The starting design was a 63-residue helical minibinder, modelled against a bacterial protein containing a type IV restriction endonuclease Mrr domain.

Target sequence: MPWFDIIELLNRDPAVAHQIHARKWEEIIAGAYERAGFDEVTLTPRSGDLGRDVIAVKRGLGIVRVIDQVKAYGPGHLVTADDVRALLGVLQGDKASKGFLTTTSDFAPKLCDDILLKPFMPAQLELINGKALLARLRELAKKA

Starting binder sequence: QGFFTKEQLYNWLYHLIKAFKDNKEFVKELKDTIKELKRKGATAKEIGKVMNRFTKKVEKIEQ

Co-folded model of the target and the binder:
């Protein structure tokens, strides 16, 4: 199914977000980086890297390398501080300048105030919940 | 160069000292660790391993 058709379906019925498998969400998010003007976008192989689902590179005055970890959780399954703290370990050795954790669900309350995560947010580590994800996809689809 | 700079990693360690100020033994461990890292001229990679260790210690403190 083409990327625009998926976004239109999600606009009409946001609950569909929880019926889409994790690997397909990785593809949708990779497409979002392409539409946002990133020059190189890579989906990592399932066997290759458990913590770096999408890698996006944008070249301009300098080079921006972004890693996005995707958590396609169902409704009510919140991303916890432990999930996000584990991402710090994955990012430790990477050359990326920015990390995202993107979920179809939501984050546990006060995650942005987490004592271990707070010094890195939002500048280096940004959290995208399902509402923000859908809103961003909607805006990118309008650029026709 | 890695995801975290030396400055960011040291700032993270100093942040823990502030956050856990009432845990005197933990603060002492943090301060002693920072002194040793600076004495040996630790790389960002080495300080990052220390960050991983203290992450686990904080998780134990929290249960």
């Amino acid at each position: 199914m083409p990327w625009f058709d998926i976004i239109e379906l999600l606009n009409r019925d946001p609950a569909v977000a929880h019926q889409i498998h994790a690997r397909k969400w990785e593809e949708i998010i990779a497409g979002a980086y392409e539409r946002a003007g990133f020059d190189e976008v890579t989906l990592t192989p399932r066997s290759g890297d458990l913590g770096r689902d999408v890698i996006a590179v944008k070249r301009g005055l300098g080079i921006v390398r972004v890693i996005d970890q995707v958590k396609a959780y169902g409704p009510g399954h919140l991303v916890t501080a432990d999930d996000v703290r584990a991402l710090l370990g994955v990012l430790q050795g990477d050359k990326a300048s920015k990390g995202f954790l993107t979920t179809t669900s939501d984050f546990a309350p006060k995650l942005c105030d987490d004592i271990l995560l707070k010094p890195f947010m939002p500048a280096q580590l940004e959290l995208i919940n399902g509402k923000a994800l859908l809103a961003r996809l909607r805006e990118l689809a309008k650029k026709a | 160069q890695g995801f975290f700079t030396k400055e960011q990693l040291y700032n993270w360690l100093y942040h823990l000292i502030k956050a856990f100020k009432d845990n005197k033994e933990f603060v002492k461990e943090l301060k002693d660790t920072i002194k040793e890292l600076k004495r040996k001229g630790a790389t960002a990679k080495e300080i990052g391993k220390v960050m991983n260790r203290f992450t686990k210690k904080v998780e134990k403190i929290e249960q």

The binder sat on the target through its N-terminal loop and its first and third helices. The loop lay near target Leu91, Gln92 and Gln124, helix 1 ran along Ile115, Leu116, Pro119 and Phe120, and helix 3 reached from Phe120 toward Asp82 and Arg85. All structures and binding effects here were computed, so they are plausible estimates and not measurements. Each new design was built from, and compared with, the best one so far, called the template.

## Design 1

Binder Phe20, in helix 1, rested against target Ile115. Changing Phe20 to Glu was predicted to be very harmful, and the binder could no longer be placed reliably. A carboxylate is costly to remove from water, so it was probably a poor partner for isoleucine's hydrocarbon side chain.

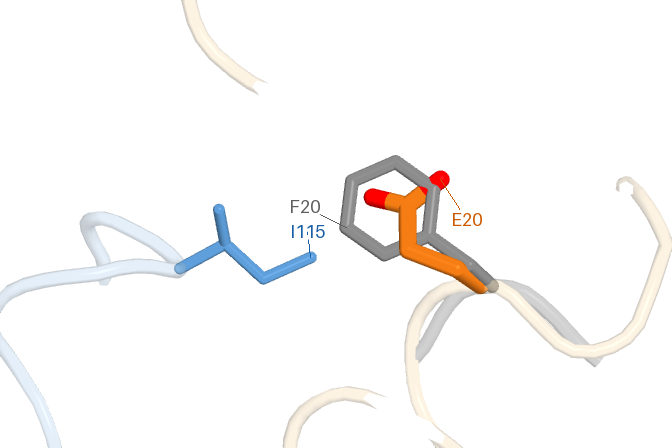
Phe20 to Glu, overlaid on the earlier pose near target Ile115, with the old side chain gray, the new one orange and target residues blue. The close-ups each come from a single predicted structure, whose polar contacts are dashed; the text goes by what most predictions agree on, which may be fewer bonds.

## Design 2

Two substitutions came together in helix 1: Gln8 to Phe and His15 to Tyr. Gln8 had hydrogen-bonded to target Gln124, while His15 had bonded to the backbone of Ile115 and touched Pro119. The design was predicted to bind much worse, with no dependable pose. Either larger ring might have crowded the interface, but their effects could not be separated.

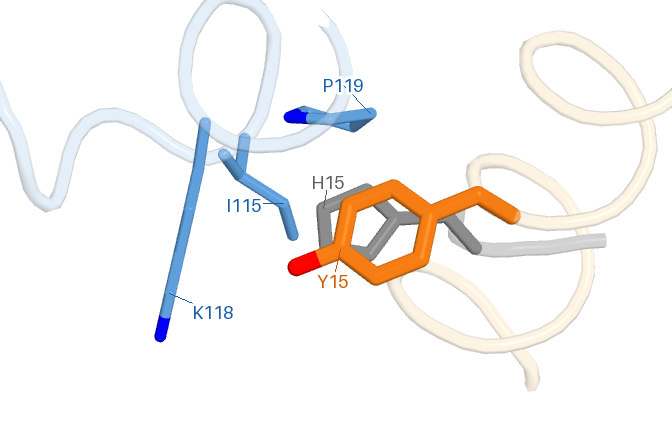
His15 to Tyr, with target Ile115, Lys118 and Pro119.

## Design 3

The next substitution was Gln8 to Leu, at the binder residue that lay against target Gln124 and hydrogen-bonded to it. This design was expected to be a stronger binder and became the template.

Leu8 gave up the hydrogen bond but touched both Gln124 and Phe120. In the binder's loop, Phe3 switched its backbone hydrogen bond from target Asp94 to Ala96, and Phe4 gained contact with Leu91. The benefit may have come from placing a nonpolar group beside Phe120, from the loop's adjustment, or from both.

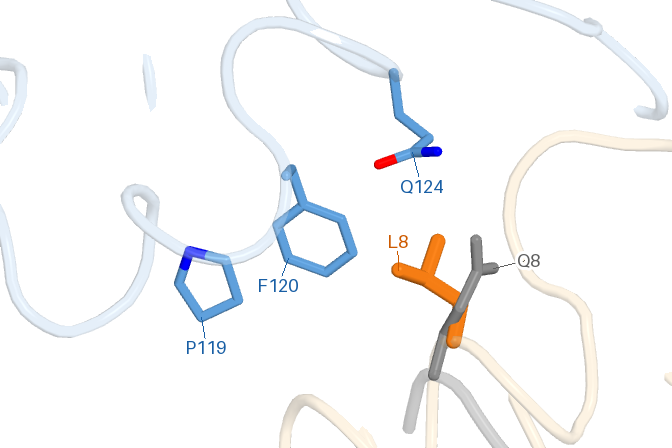
Gln8 to Leu, with target Pro119, Phe120 and Gln124.

## Design 4

This design combined Leu8 to Phe, His15 to Phe and Glu59 to Asp. Leu8 had touched target Phe120 and Gln124, His15 had bonded to the Ile115 backbone, and Glu59 had grazed Arg85 and Leu116. Predicted binding was far worse, and the pose became uncertain. Phenylalanine could not supply histidine's hydrogen bond and added bulk at position 8, though no single cause was isolated.

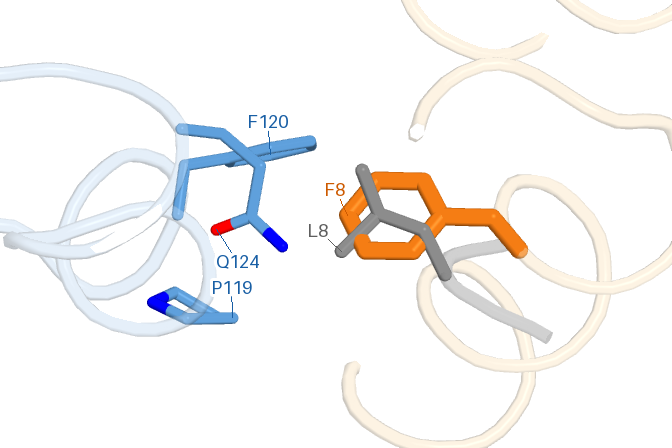
Leu8 to Phe, with target Pro119, Phe120 and Gln124.

## Design 5

Binder Trp12 lay across target Leu116, Pro119 and Phe120 and hydrogen-bonded to the Leu116 backbone, much as His15 did to Ile115. Changing Trp12 to Met and His15 to Ile gave what was expected to be a much weaker binder, without a trustworthy pose. Both replacements were hydrophobic, but neither side chain could donate a hydrogen bond, which may explain the loss.

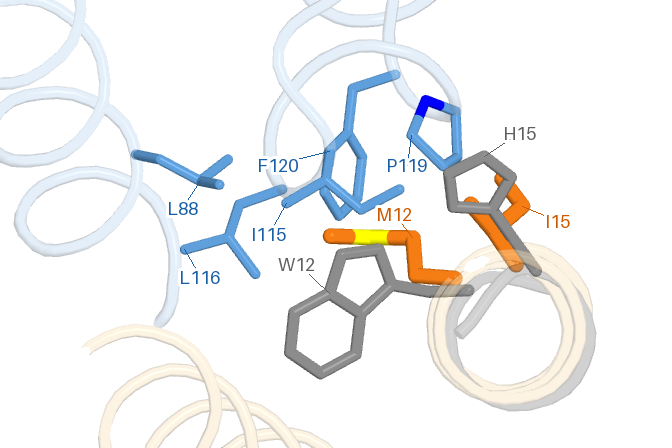
Trp12 to Met and His15 to Ile, overlaid on the earlier pose with target Leu88, Ile115, Leu116, Pro119 and Phe120.

## Design 6

Leu8 to Ser was paired with Gly48 to Ala in helix 3. Leu8 had leaned on target Phe120 and Gln124, and Gly48 had only brushed Gln92. The pair was predicted to be harmless but no real improvement, so the template stayed.

Ser8 and Ala48 made only faint contacts, while binder Phe3 gained a backbone hydrogen bond to Gln124 and contact with Leu125. These gains may have offset the lost leucine contacts, and a small residue seemed tolerable at position 8.

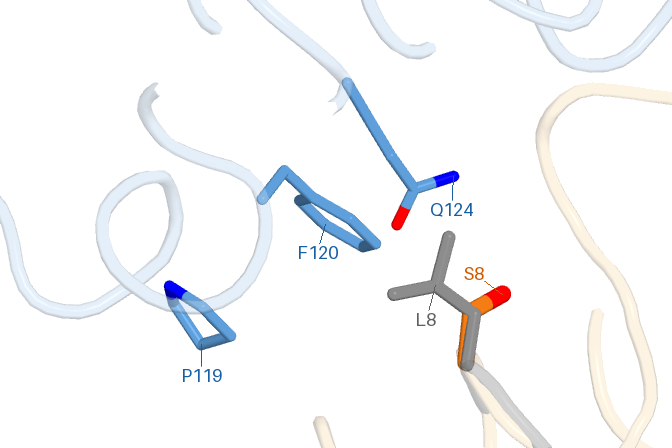
Leu8 to Ser, with target Pro119, Phe120 and Gln124.

## Design 7

Near the end of helix 3, binder Glu62 formed a salt bridge with target Arg85, although it also lay near the negatively charged Asp114. With Glu62 to Asp, the design was predicted to bind worse.

Asp62 had no lasting contact with the target, and binder Glu59 took over the bridge to Arg85. Aspartate has the same charge but is one carbon shorter, so reach probably mattered.

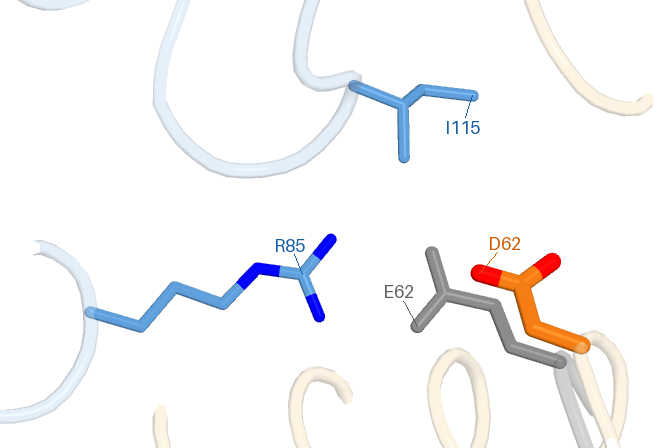
Glu62 to Asp, with target Arg85 and Ile115.

## Design 8

Leu8 to Phe was now made alone, at the binder's contact with target Phe120 and Gln124. It was predicted to be severely harmful, leaving no credible pose. Since glutamine, leucine and serine had all been accommodated, the rigid ring was probably too bulky. This substitution could by itself have accounted for design 4, and perhaps design 2.

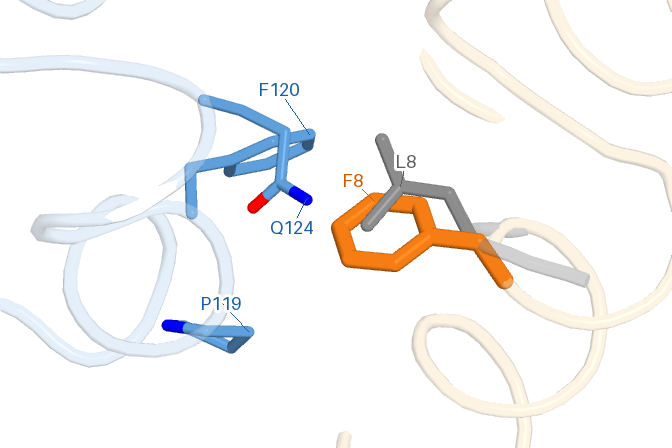
Leu8 to Phe, with target Pro119, Phe120 and Gln124.

## Design 9

Binder Met51, in helix 3, touched target Phe120. Met51 to Ile was expected to give a far weaker binder, and no clear pose emerged. Both residues are nonpolar, so shape was the likelier issue: methionine is long and flexible, whereas isoleucine branches next to the backbone and reaches less far.

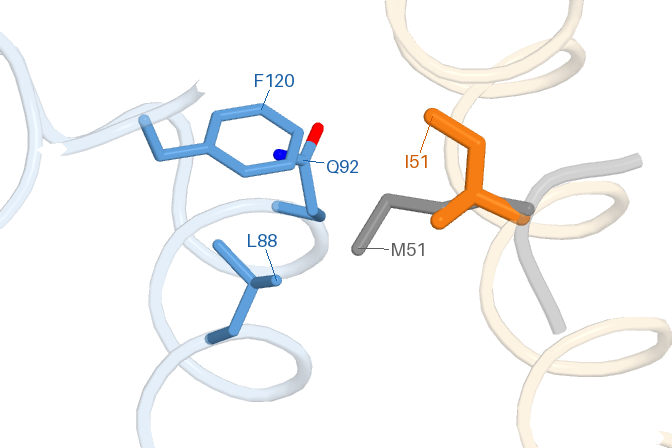
Met51 to Ile, with target Leu88, Gln92 and Phe120.

## Design 10

The substitutions here were Phe3 to Tyr, Gly48 to Asn and Glu62 to Gln. Phe3 had contacted target Leu91, Lys98, Phe120 and Gln124, Gly48 had skimmed Gln92, and Glu62 had paired with Arg85. Together they were predicted to bind much worse, with the binder's position unresolved. Neutral glutamine could not form the salt bridge, but the added hydroxyl at position 3 or bulk at 48 might equally have contributed.

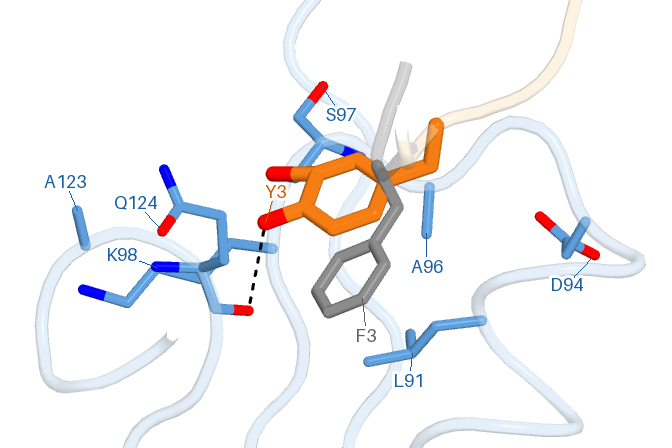
Phe3 to Tyr, with target Leu91, Asp94, Ala96, Lys98 and Gln124.

## Design 11

Three binder side chains were enlarged: Phe4 to Trp, Ala19 to Tyr and Val58 to Met. Phe4 had nestled among target Leu88, Leu91, Gln92 and Phe120, Ala19 had met Ile115, and Val58 had met Leu116. The combination was predicted to be very harmful, and no placement was convincing. Crowding at one or more of these existing contacts was a plausible cause.

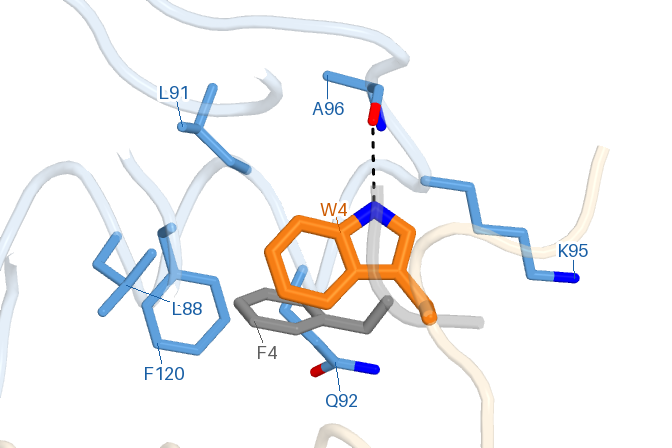
Phe4 to Trp, with target Leu88, Leu91, Gln92, Ala96 and Phe120.

## Design 12

In helix 3, Met51 to Ala was combined with Asn52 to Arg. Met51 had rested on target Phe120, and Asn52 had scarcely reached Gln92. A much weaker binder was expected, one lacking a well-defined pose. Like isoleucine, alanine probably fell short of the space methionine filled, although the arginine may have done harm too.

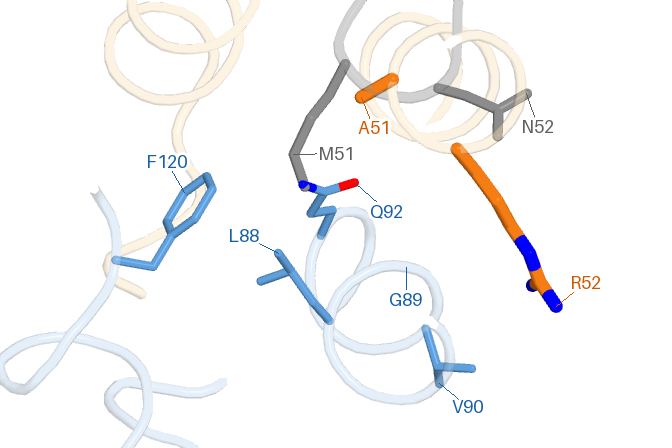
Met51 to Ala and Asn52 to Arg, with target Leu88, Gly89, Gln92 and Phe120.

## Design 13

This design paired Phe3 to Asn in the loop with Ala44 to Ser in helix 3. Phe3 had touched target Leu91, Lys98, Phe120 and Gln124, with a backbone hydrogen bond to Ala96, while Ala44 had made no consistent contact. The design was predicted to bind better and became the template.

Asn3 only brushed Ala96, Ser97 and Gln124, but the Ser44 backbone hydrogen-bonded to Gln92, which binder Ile47 now also touched. A closer fit of helix 3 may have outweighed the lost ring, though neither substitution could be credited alone.

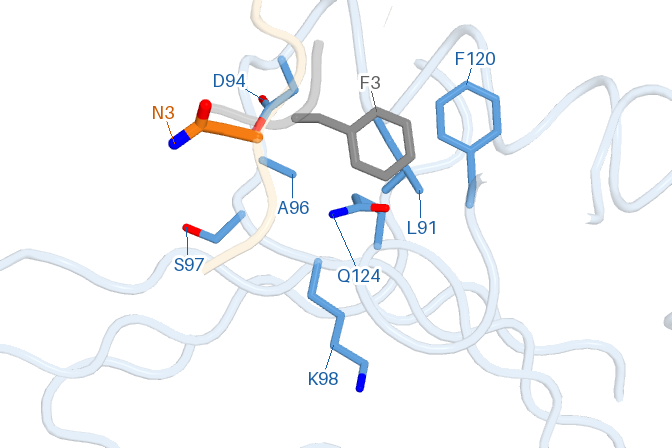
Phe3 to Asn, with target Leu91, Ala96, Ser97, Lys98, Phe120 and Gln124.

## Design 14

Trp12 to Tyr exchanged the binder ring that covered target Leu116, Pro119 and Phe120 and bonded to the Leu116 backbone. The result was predicted to bind far worse and could not be positioned with confidence. Tyrosine is also aromatic and can donate a hydrogen bond, so the site probably depended on tryptophan's broader ring and the placement of its NH group.

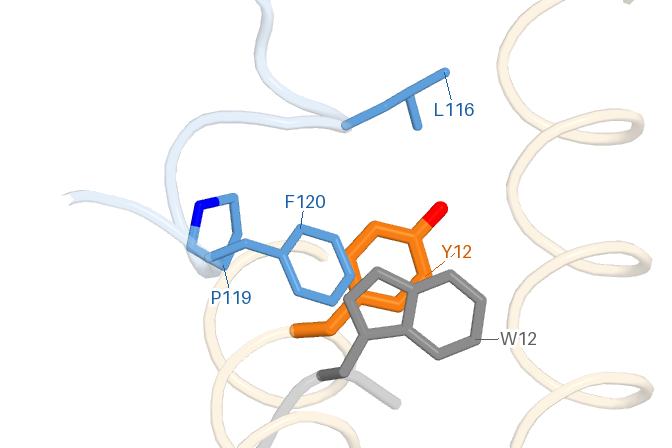
Trp12 to Tyr, with target Leu116, Pro119 and Phe120.

## Design 15

Asn3 to Phe came with Glu59 to Lys. Asn3 had lightly touched target Ala96, Ser97 and Gln124, and Glu59 had sat near the like-charged Asp82. The pair was predicted to be harmful.

Phe3 settled against Leu88, Leu91, Phe120 and Gln124, while binder Phe4 lost Leu88 and Leu91, and Ile47 lost Gln92. The two phenylalanines may have competed for one hydrophobic patch. Lys59 only grazed Asp82, and its share in the outcome was unclear.

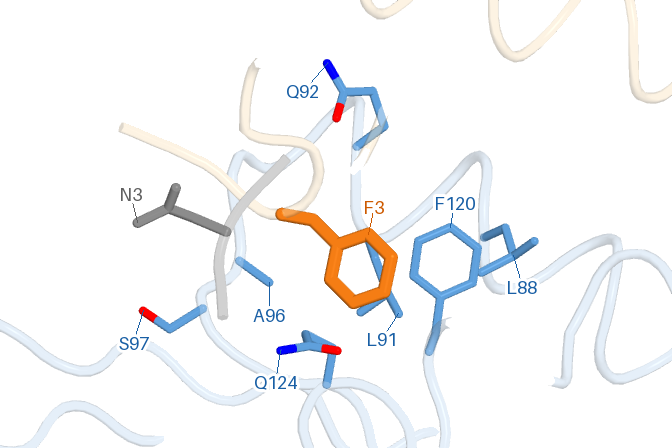
Asn3 to Phe, with target Leu88, Leu91, Gln92, Ala96, Phe120 and Gln124.

## Design 16

The next substitutions were Asn11 to Lys, Ile47 to Leu and Lys49 to Arg. Of the old binder residues, only Ile47 had steadily touched the target, at Gln92. The design was expected to be a stronger binder and became the template.

Leu47 kept that contact, while Lys11 and Arg49 made no lasting ones. The backbones of binder Phe4 and Thr5 gained hydrogen bonds to target Ala96 and Gln92, respectively, although Ser44 lost its bond to Gln92 and Phe4 left Leu88. Better seating of the loop may have helped, but the contacts did not reveal which substitution was responsible.

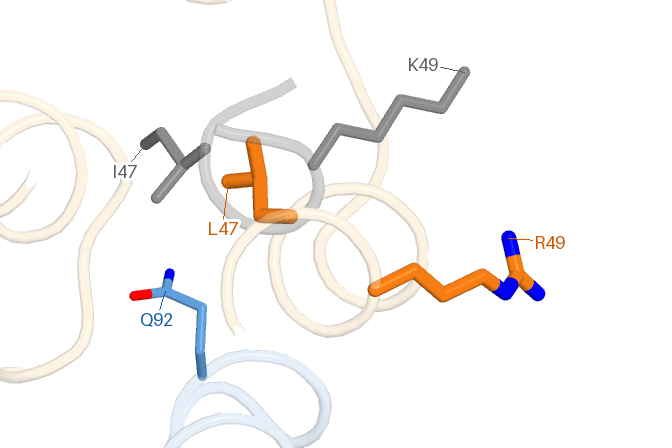
Ile47 to Leu and Lys49 to Arg, with target Gln92.

## Design 17

Binder Thr55, in helix 3, lay against target Arg85 and Leu116. Thr55 to Val was predicted to be helpful and was carried into the template.

Val55 touched the same residues. Valine has nearly the shape of threonine, with a methyl in place of the hydroxyl, so it probably suited Leu116 and the hydrocarbon stem of Arg85 better.

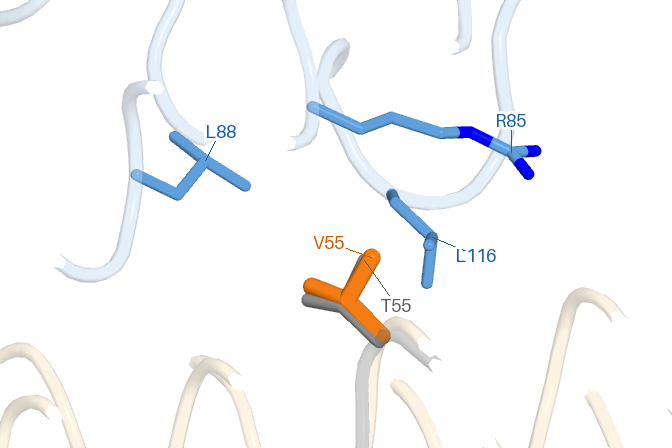
Thr55 to Val, with target Arg85, Leu88 and Leu116.

## Design 18

This design combined Thr5 to Ser, Leu8 to Phe and Glu59 to Lys. The Thr5 backbone had bonded to target Gln92, Leu8 had touched Phe120 and Gln124, and Glu59 had lain near Asp82. It was predicted to bind much worse.

The pose shifted. Lys59 formed a salt bridge with Asp82 and Phe8 added contact with Pro119, but Ser5 lost hold of the target and Phe4 lost Ala96. Given design 8, the ring at position 8 was the likeliest cause, and the new salt bridge did not compensate.

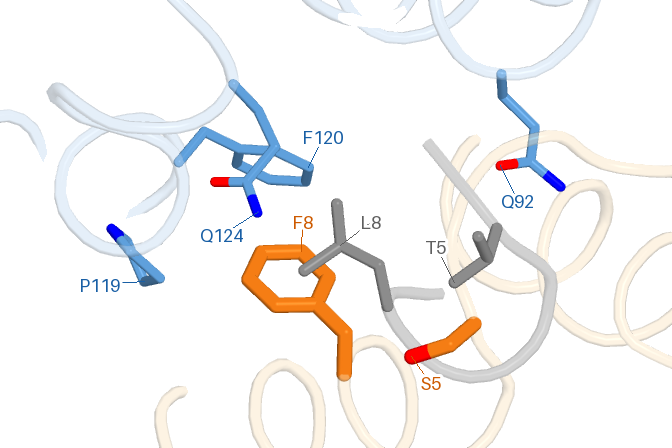
Leu8 to Phe and Thr5 to Ser, with target Gln92, Pro119, Phe120 and Gln124.

## Design 19

Binder Phe4 contacted target Leu91, Gln92, Ala96, Phe120 and Gln124, and its backbone hydrogen-bonded to Gln92 and Ala96. Phe4 to Ser was expected to make a far weaker binder.

Ser4 kept no steady contact, and its neighbors also loosened: Asn3 lost target Ser97, Thr5 lost Gln92 and Leu8 lost Phe120. The ring had probably anchored the whole loop.

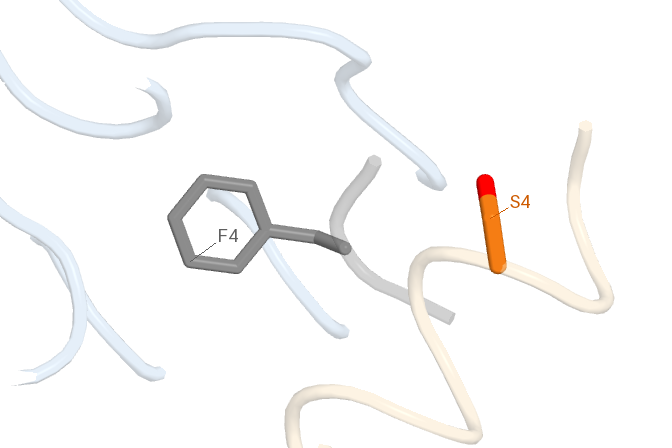
Phe4 to Ser, with the old binder overlaid on the new pose and no target residue near enough to draw.

## The final design

Design 17 was the best overall, and was predicted to bind far better than the start, with a confidently modelled interface. It carried Phe3 to Asn, Gln8 to Leu, Asn11 to Lys, Ala44 to Ser, Ile47 to Leu, Lys49 to Arg and Thr55 to Val.

Final binder sequence: QGNFTKELLYKWLYHLIKAFKDNKEFVKELKDTIKELKRKGATSKELGRVMNRFVKKVEKIEQ

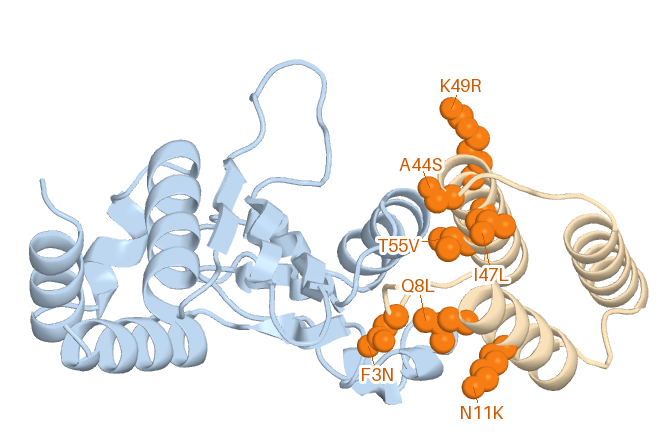
The final complex, with the target pale blue, the binder pale orange and side chains that differ from the start as orange spheres.

The predictions favored a binder that covered the target's hydrophobic surface, from Leu88 and Leu91 to Ile115, Leu116 and Phe120, with closely fitted side chains. The main anchors were Phe4 beside target Leu91, Trp12 across Leu116, Pro119 and Phe120, Phe20 on Ile115, and the long, flexible Met51 against Phe120. Leucine suited binder position 8, and valine suited position 55.

Polar contacts completed the modelled fit. Trp12 and His15 bonded to the target backbone, although His15 was never changed alone, and the binder's loop bonded to Gln92 and Ala96. Position 62 favored an acid long enough to reach Arg85.

The predictions argued against phenylalanine at binder position 8, a negative charge at 20, shorter side chains at 51 or 62, and smaller replacements for Phe4 or Trp12. Less certainly, they disfavored a second ring at position 3, and neither design with lysine at 59, facing target Asp82, improved on its template.